Scientist: The target is a PF14193 domain protein from Eubacteriales.

Target sequence: MAAIDKIRNDIEKTKAKIAEQQKRLRELEQKAAEEENLEIVRMVKAVKLDNKELSAFLKAYASGRISLPEDMQADLKEQEDSEDEE

Starting minibinder: MTIRELIEALAKAKTEEEKERLFLMLIERGQKQYNEAASESSLSKEERNKQARAFAKNFVRQLARALQ

Here is the predicted structure of the unmutated complex.
């Protein structure tokens, strides 16, 4: 009687700890992705390209004119292929 | 190519076409790293791609500002 109640309680405590660690893992994974992006941006800044045309290109991409890489590749390929295919 | 190799190639690029292509590859790499870090989502593949697109837009905005 008391033994099964202790076991049930230990199960619930263990489930709660797992949920906490899973949440922490997801938070760490998101932070890692953010840090990777910050590192890339910092490396680009260090090159000092100072390129207004390229900056405008990237801003157009960011505004949703060009979507995921698949759509982005299709967009760029369409421009190149139009000139070649036509 | 690694991110570092892409950055080095960008520094050496001579034409706007080459620079644009290299930046698109760099964006793809950063998106791939994001996707791998966020792969534990229970959402469908299409929903994860939508979220990855939003993340990539913010990343690209930061890259564009770095060129100014």
């Amino acid at each position: 009687m008391a033994a099964i109640d202790k076991i049930r309680n230990d199960i619930e405590k263990t489930k709660a700890k797992i949920a906490e660690q899973q949440k922490r893992l997801r938070e760490l994974e998101q932070k890692a992705a953010e840090e990777e992006n910050l590192e890339i941006v910092r490396m680009v800044k260090a090159v000092k390209l100072d390129n207004k045309e390229l900056s405008a290109f990237l801003k157009a991409y960011a505004s949703g004119r060009i979507s995921l890489p698949e759509d982005m590749q299709a967009d760029l390929k369409e421009q190149e292929d139009s000139e070649d295919e036509e | 190519m690694t991110i570092r190799e892409l950055i080095e190639a960008l520094a050496k690029a001579k034409t706007e076409e080459e620079k644009e292509r290299l930046f698109l590859m760099l964006i793809e790499r950063g998106q791939k790293q994001y996707n791998e870090a966020a792969s534990e989502s229970s959402l469908s593949k299409e929903e994860r791609n939508k979220q990855a697109r939003a993340f990539a837009k913010n990343f690209v905005r930061q890259l564009a500002r770095a060129l100014q």

All structures and outcomes here are computed predictions, not measurements.

With the starting binder as the baseline, what do E20->D, L24->I and F59->S do?

Colleague: Predicted binding is reduced, and the mutant has no reliable pose. In the baseline, E20 and L24 on binder helix 2 touch target F57, while F59 on helix 3 lies against target N37, I40 and V41. Shorter or differently branched side chains may cover these surfaces poorly.

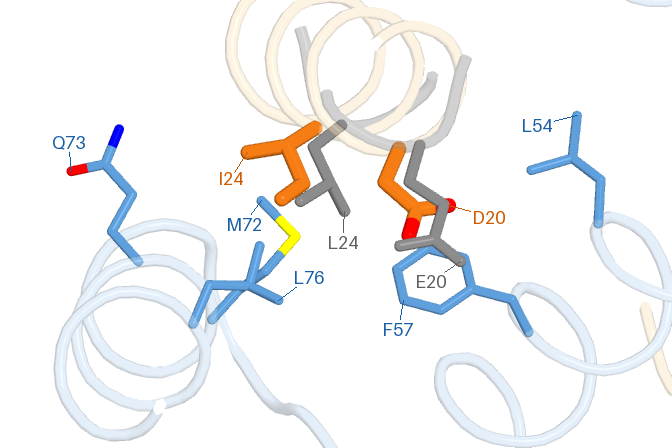
L24->I and E20->D overlaid on the baseline pose, with old side chains gray, new ones orange, and target residues including F57 and M72 blue. Dashes in these pictures mark polar contacts in a single prediction; the text counts only contacts that most of the models share.

Scientist: What about L24->F and G30->K, both in helix 2?

Colleague: Predicted binding is greatly improved, making this the baseline. Binder L24 reached only target F57; phenylalanine adds I66, S67, L68, P69 and M72, a mostly nonpolar patch suited to a broad ring. Binder G30 grazed target N37 and I40, whereas lysine forms a salt bridge with target E36 and a hydrogen bond to N37. The pose also shifts, and neither edit can take sole credit.

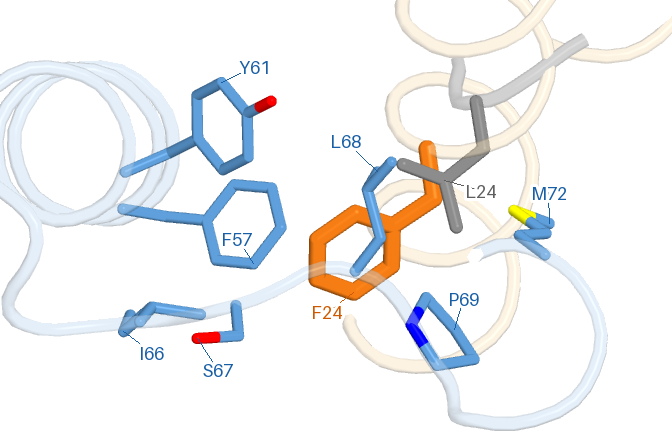
L24->F with target F57, Y61, L68, P69 and M72.

Scientist: And K32->R with Q62->F?

Colleague: That mutant is predicted to bind far more weakly. Binder K32 rested on target L76 and Q79, while Q62, in binder helix 3, skimmed target N37 and V41. The bulkier replacements may fit badly, but no dependable pose emerges to show it.

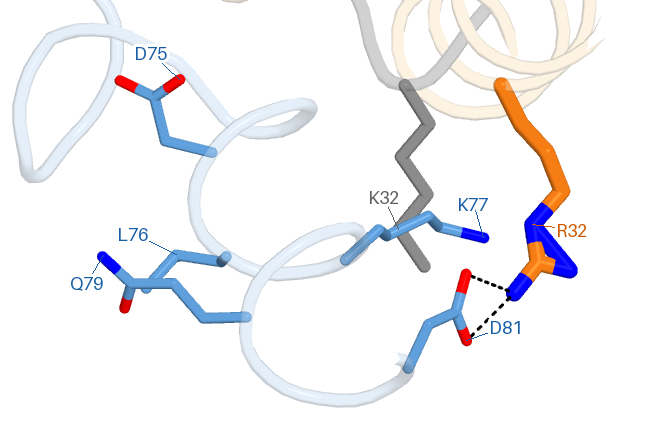
K32->R with target D75, L76 and Q79.

Scientist: How do V60->K, A64->P and Q68->R fare, toward the binder's C-terminus?

Colleague: They are predicted to destabilize the complex severely, leaving its arrangement uncertain. Binder V60 touched target L58 and Y61, the backbone of binder A64 hydrogen-bonded to target S55, and binder Q68 made little contact. Lysine brings charge to a nonpolar contact, and proline probably distorts helix 3.

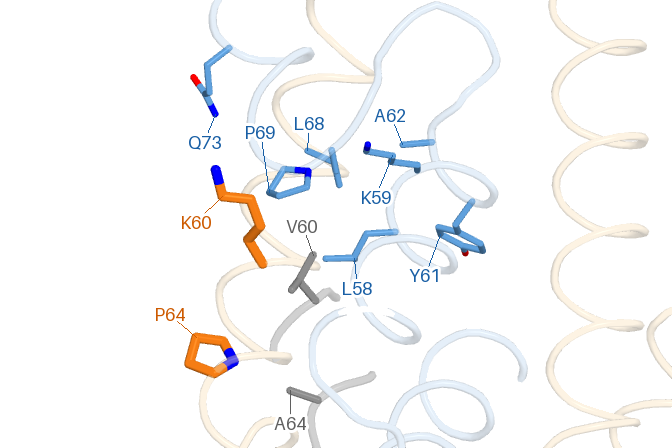
V60->K and A64->P with target L58, K59, Y61 and A62.

Scientist: What happens with F24->M and K30->Y?

Colleague: Expected affinity drops sharply, with no clear binding mode. Methionine lacks the ring that spanned target F57 and its neighbours, and tyrosine lacks the charge that paired with target E36. Either loss could be responsible.

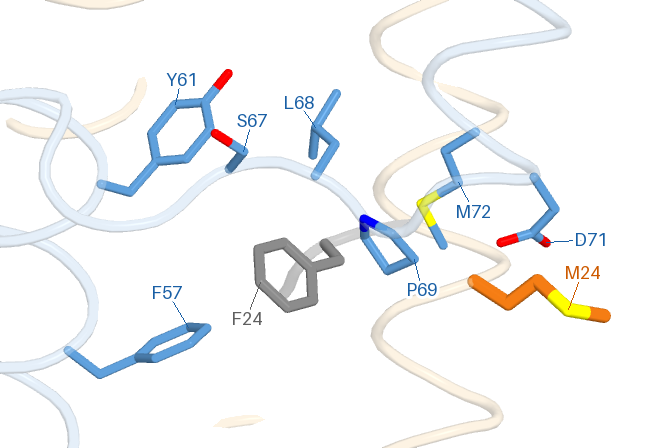
F24->M overlaid on the baseline pose, with target F57, L68, P69 and M72.

Scientist: And L26->E, I27->M and E36->L, along helix 2?

Colleague: Predicted binding is greatly reduced, and the binder cannot be placed reliably. Binder I27 sat against target Y61 and L68, while binder L26 and E36 only brushed target I40 and Q79, respectively. Putting a carboxylate near nonpolar target I40 is one plausible cost.

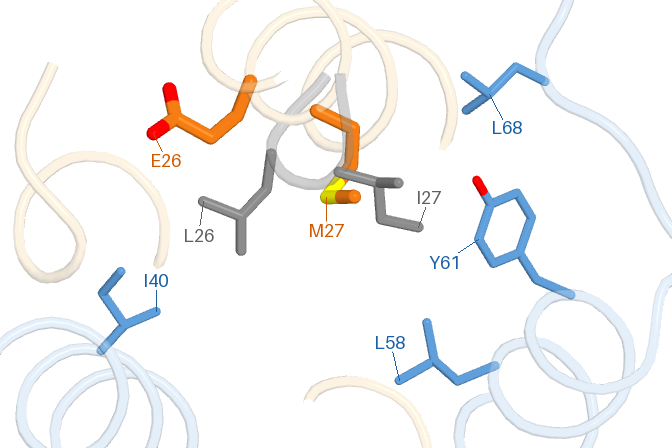
I27->M and L26->E overlaid on the baseline pose, with target I40, Y61 and L68.

Scientist: What do F24->L and Q31->P give?

Colleague: Much weaker predicted binding, without a trustworthy pose. Binder position 24 returns to leucine, which earlier reached only target F57. Binder Q31 lay against target L76, and proline there probably disrupts helix 2.

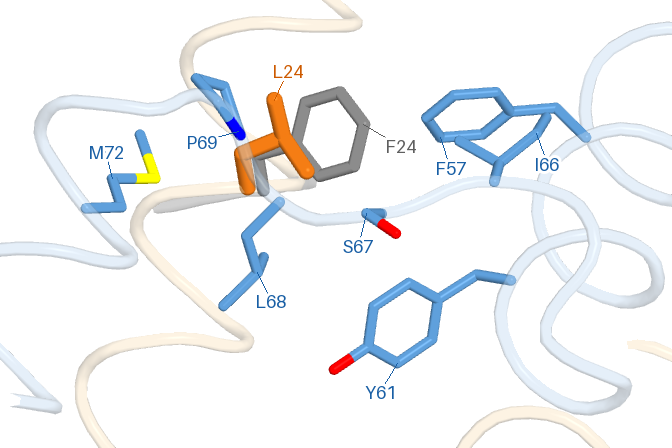
F24->L overlaid on the baseline pose, with target F57, L68, P69 and M72.

Scientist: How about F23->M, Q31->A and L67->N?

Colleague: These are expected to reduce affinity greatly. Binder F23 nestled among target V44, L49, L54 and L58, binder L67 met target L49, L54 and S55, and binder Q31 touched target L76. No convincing pose remains, perhaps because smaller or more polar side chains leave that hydrophobic surface poorly covered.

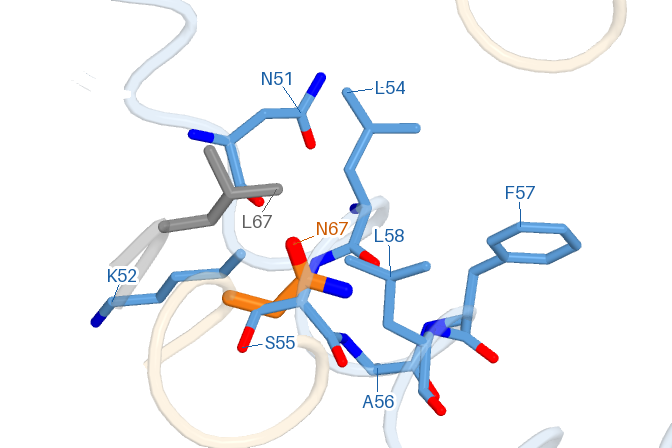
L67->N overlaid on the baseline pose, with target N51, L54, S55 and L58.

Scientist: And K32->R with N49->D?

Colleague: The mutant is predicted to bind more weakly. Binder K32 touched target L76 and Q79, and N49, in binder helix 3, touched target E80; neither replacement keeps a consistent contact. Binder K45 also loses target E80. Aspartate may be repelled by this acidic stretch.

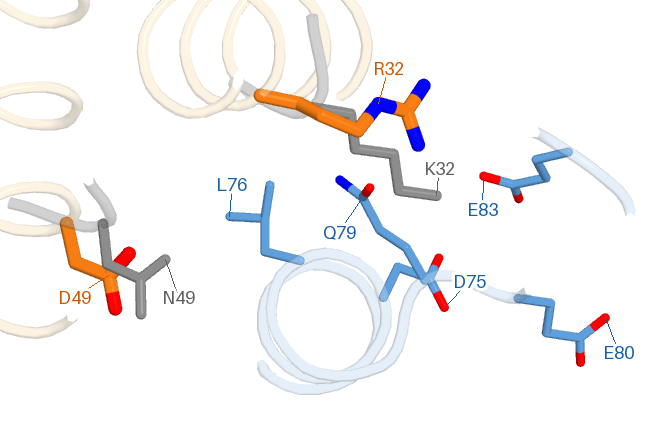
K32->R and N49->D with target D75, L76, Q79 and E80.

Scientist: What about E40->G and S42->D in the loop after helix 2, plus V60->A?

Colleague: Predicted binding is improved, and this becomes the baseline. Binder E40 had no lasting contact, but glycine makes a backbone hydrogen bond to target R26, perhaps helped by its flexibility. Binder position 42 stays unengaged. Alanine at 60 keeps target Y61 and gives up L58, while binder L67 regains a backbone hydrogen bond with target N51. The edits' contributions cannot be separated.

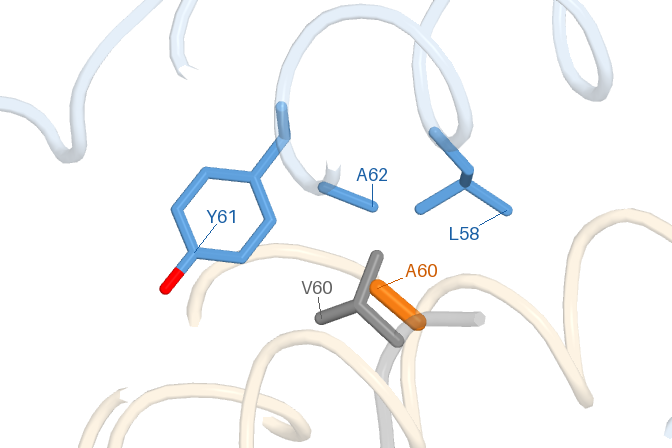
V60->A with target L58, Y61 and A62.

Scientist: What follows from L26->F and S41->V?

Colleague: A large predicted destabilization, with no well-defined pose. Binder L26 had no persistent contact, while S41 in the binder loop leaned on target R26. The ring might crowd its surroundings, or valine might reshape the loop; the contacts don't settle it.

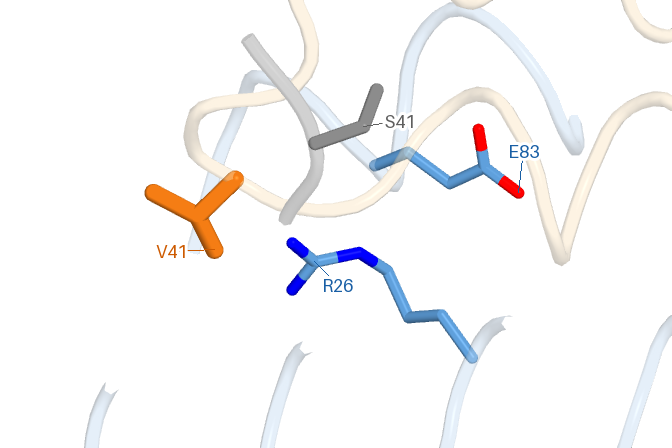
S41->V overlaid on the baseline pose, with target R26 and E83.

Scientist: And N35->R with A38->L, late in helix 2?

Colleague: The pair is expected to enhance affinity and joins the baseline. Binder N35 only skimmed target Q79, E80 and E83, whereas arginine settles against Q79. Binder A38 grazed target R26, whereas leucine rests on target Q30. Longer side chains seem to bridge these gaps. Arginine may also suit the acidic surroundings, though it forms no salt bridge.

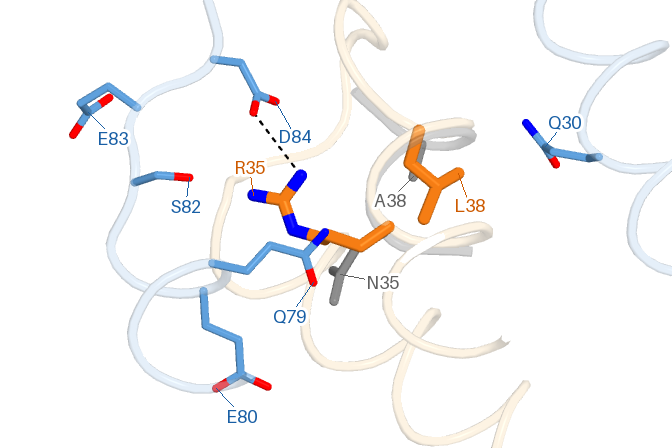
N35->R and A38->L with target Q30, Q79, E80 and E83.

Scientist: How do A37->I and L38->K compare?

Colleague: Predicted binding is far weaker, and the placement is uncertain. Binder A37 touched target E29, and binder L38 touched target Q30. Branched isoleucine may sit awkwardly near the helix end, and lysine may not reproduce leucine's packing.

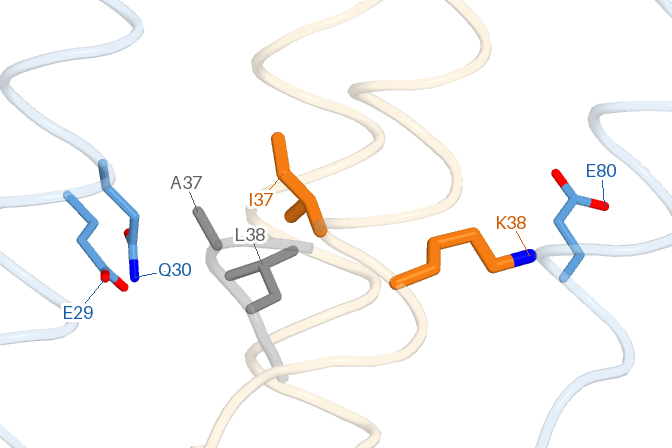
A37->I and L38->K overlaid on the baseline pose, with target E29, Q30 and E80.

Scientist: What about I27->M and Q31->M?

Colleague: They are predicted to destabilize the complex strongly. Binder position 27 keeps target Y61 and adds L68, but position 31 switches from target L76 to E70. Binder R21 loses its salt bridge with target D71, and binder F23 loses target V44. These wider losses may outweigh the added packing.

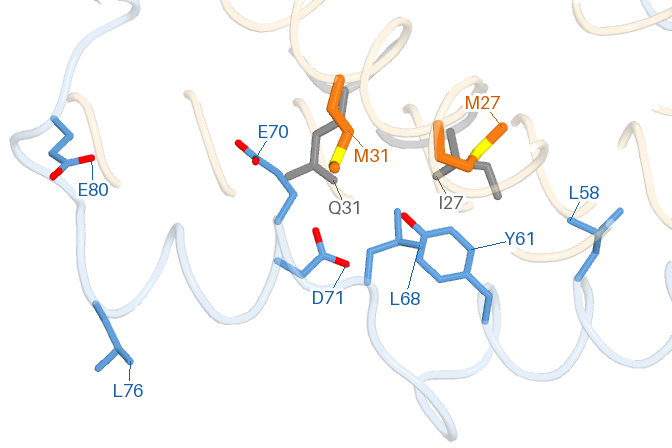
Q31->M and I27->M with target Y61, L68, E70 and L76.

Scientist: And R21->L in helix 2 with F55->Y in helix 3?

Colleague: Predicted binding is greatly reduced. Leucine forfeits arginine's salt bridge with target D71 and most of its contact with M72. Tyrosine trades phenylalanine's packing against target A33, E34 and N37 for a hydrogen bond to N37, apparently too little compensation.

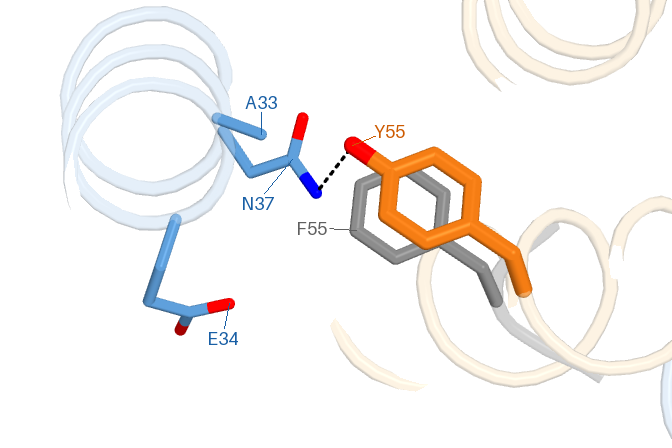
F55->Y with target A33, E34 and N37.

Scientist: What do A66->D and L67->R do at the end of helix 3?

Colleague: That mutant is predicted to bind much more weakly. Binder position 66 remains marginal, near target K45. Arginine loses leucine's packing against target L49, L54 and S55 and the backbone hydrogen bond with N51, merely brushing V41 and K45. Charge probably suits this leucine-lined site poorly.

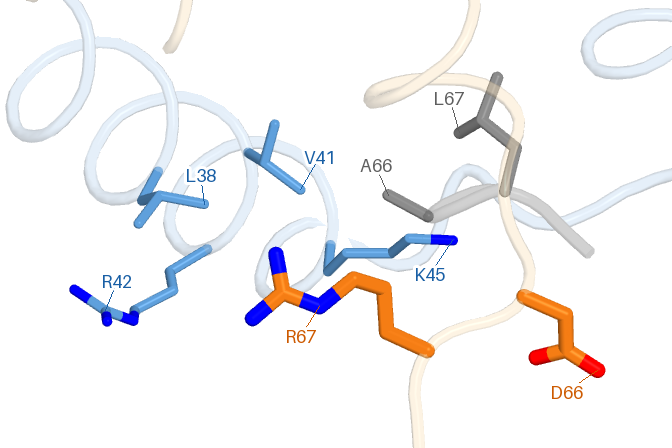
L67->R and A66->D, with the old binder overlaid on the new pose, beside target V41, R42 and K45.

Scientist: And A37->W with R53->Y?

Colleague: Expected affinity is reduced. Where alanine touched only target E29, tryptophan adds R26, Q30 and a hydrogen bond to E29. However, R53 in binder helix 3 formed a salt bridge with target E80, and tyrosine lies against target Y61 instead. Losing that charge pair may outweigh tryptophan's gains.

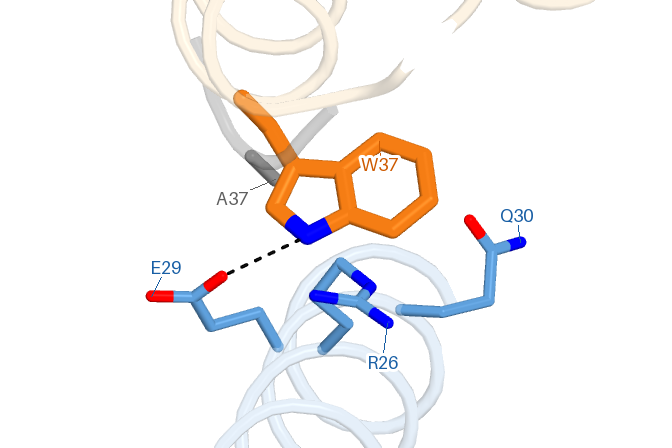
A37->W with target R26, E29 and Q30.

Scientist: Which design comes out best overall?

Colleague: The baseline carrying L24->F, G30->K, N35->R, A38->L, E40->G, S42->D and V60->A. It has a confidently modelled interface and is predicted to bind far more tightly than the start.

Final sequence: MTIRELIEALAKAKTEEEKERLFFMLIERKQKQYREALSGSDLSKEERNKQARAFAKNFARQLARALQ

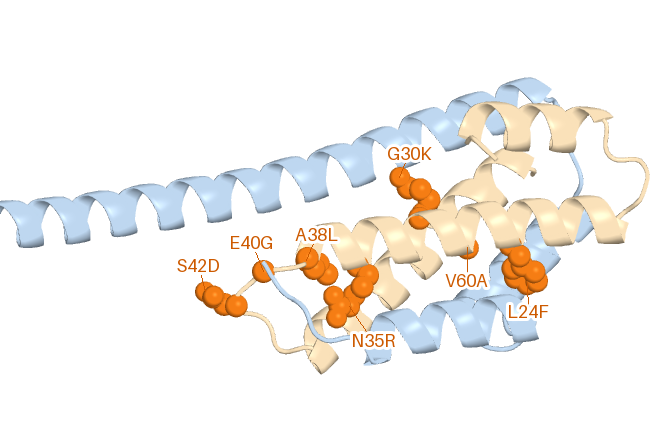
The final complex, with the target pale blue, the binder pale orange and side chains that differ from the start as orange spheres.

Scientist: So what does this target want from a binder?

Colleague: The predictions favor a hydrophobic core: binder F23 and L67 around target L49, an aromatic ring at binder 24 spanning target F57, Y61, L68, P69 and M72, and binder F55 and F59 beside target N37. Alanine suffices at binder 60.

Around that core, they favor positive side chains facing target acids, with binder R21, K30, K32 and R53 pairing with target D71, E36, D75 and E80, respectively. Long side chains at binder 35 and 38 and glycine at 40 appear to secure the edge.

They disfavor helical prolines, charged or polar replacements at nonpolar contacts, and trading salt bridges for nonpolar or aromatic side chains. Because every mutant combines edits, each single-position preference remains an inference.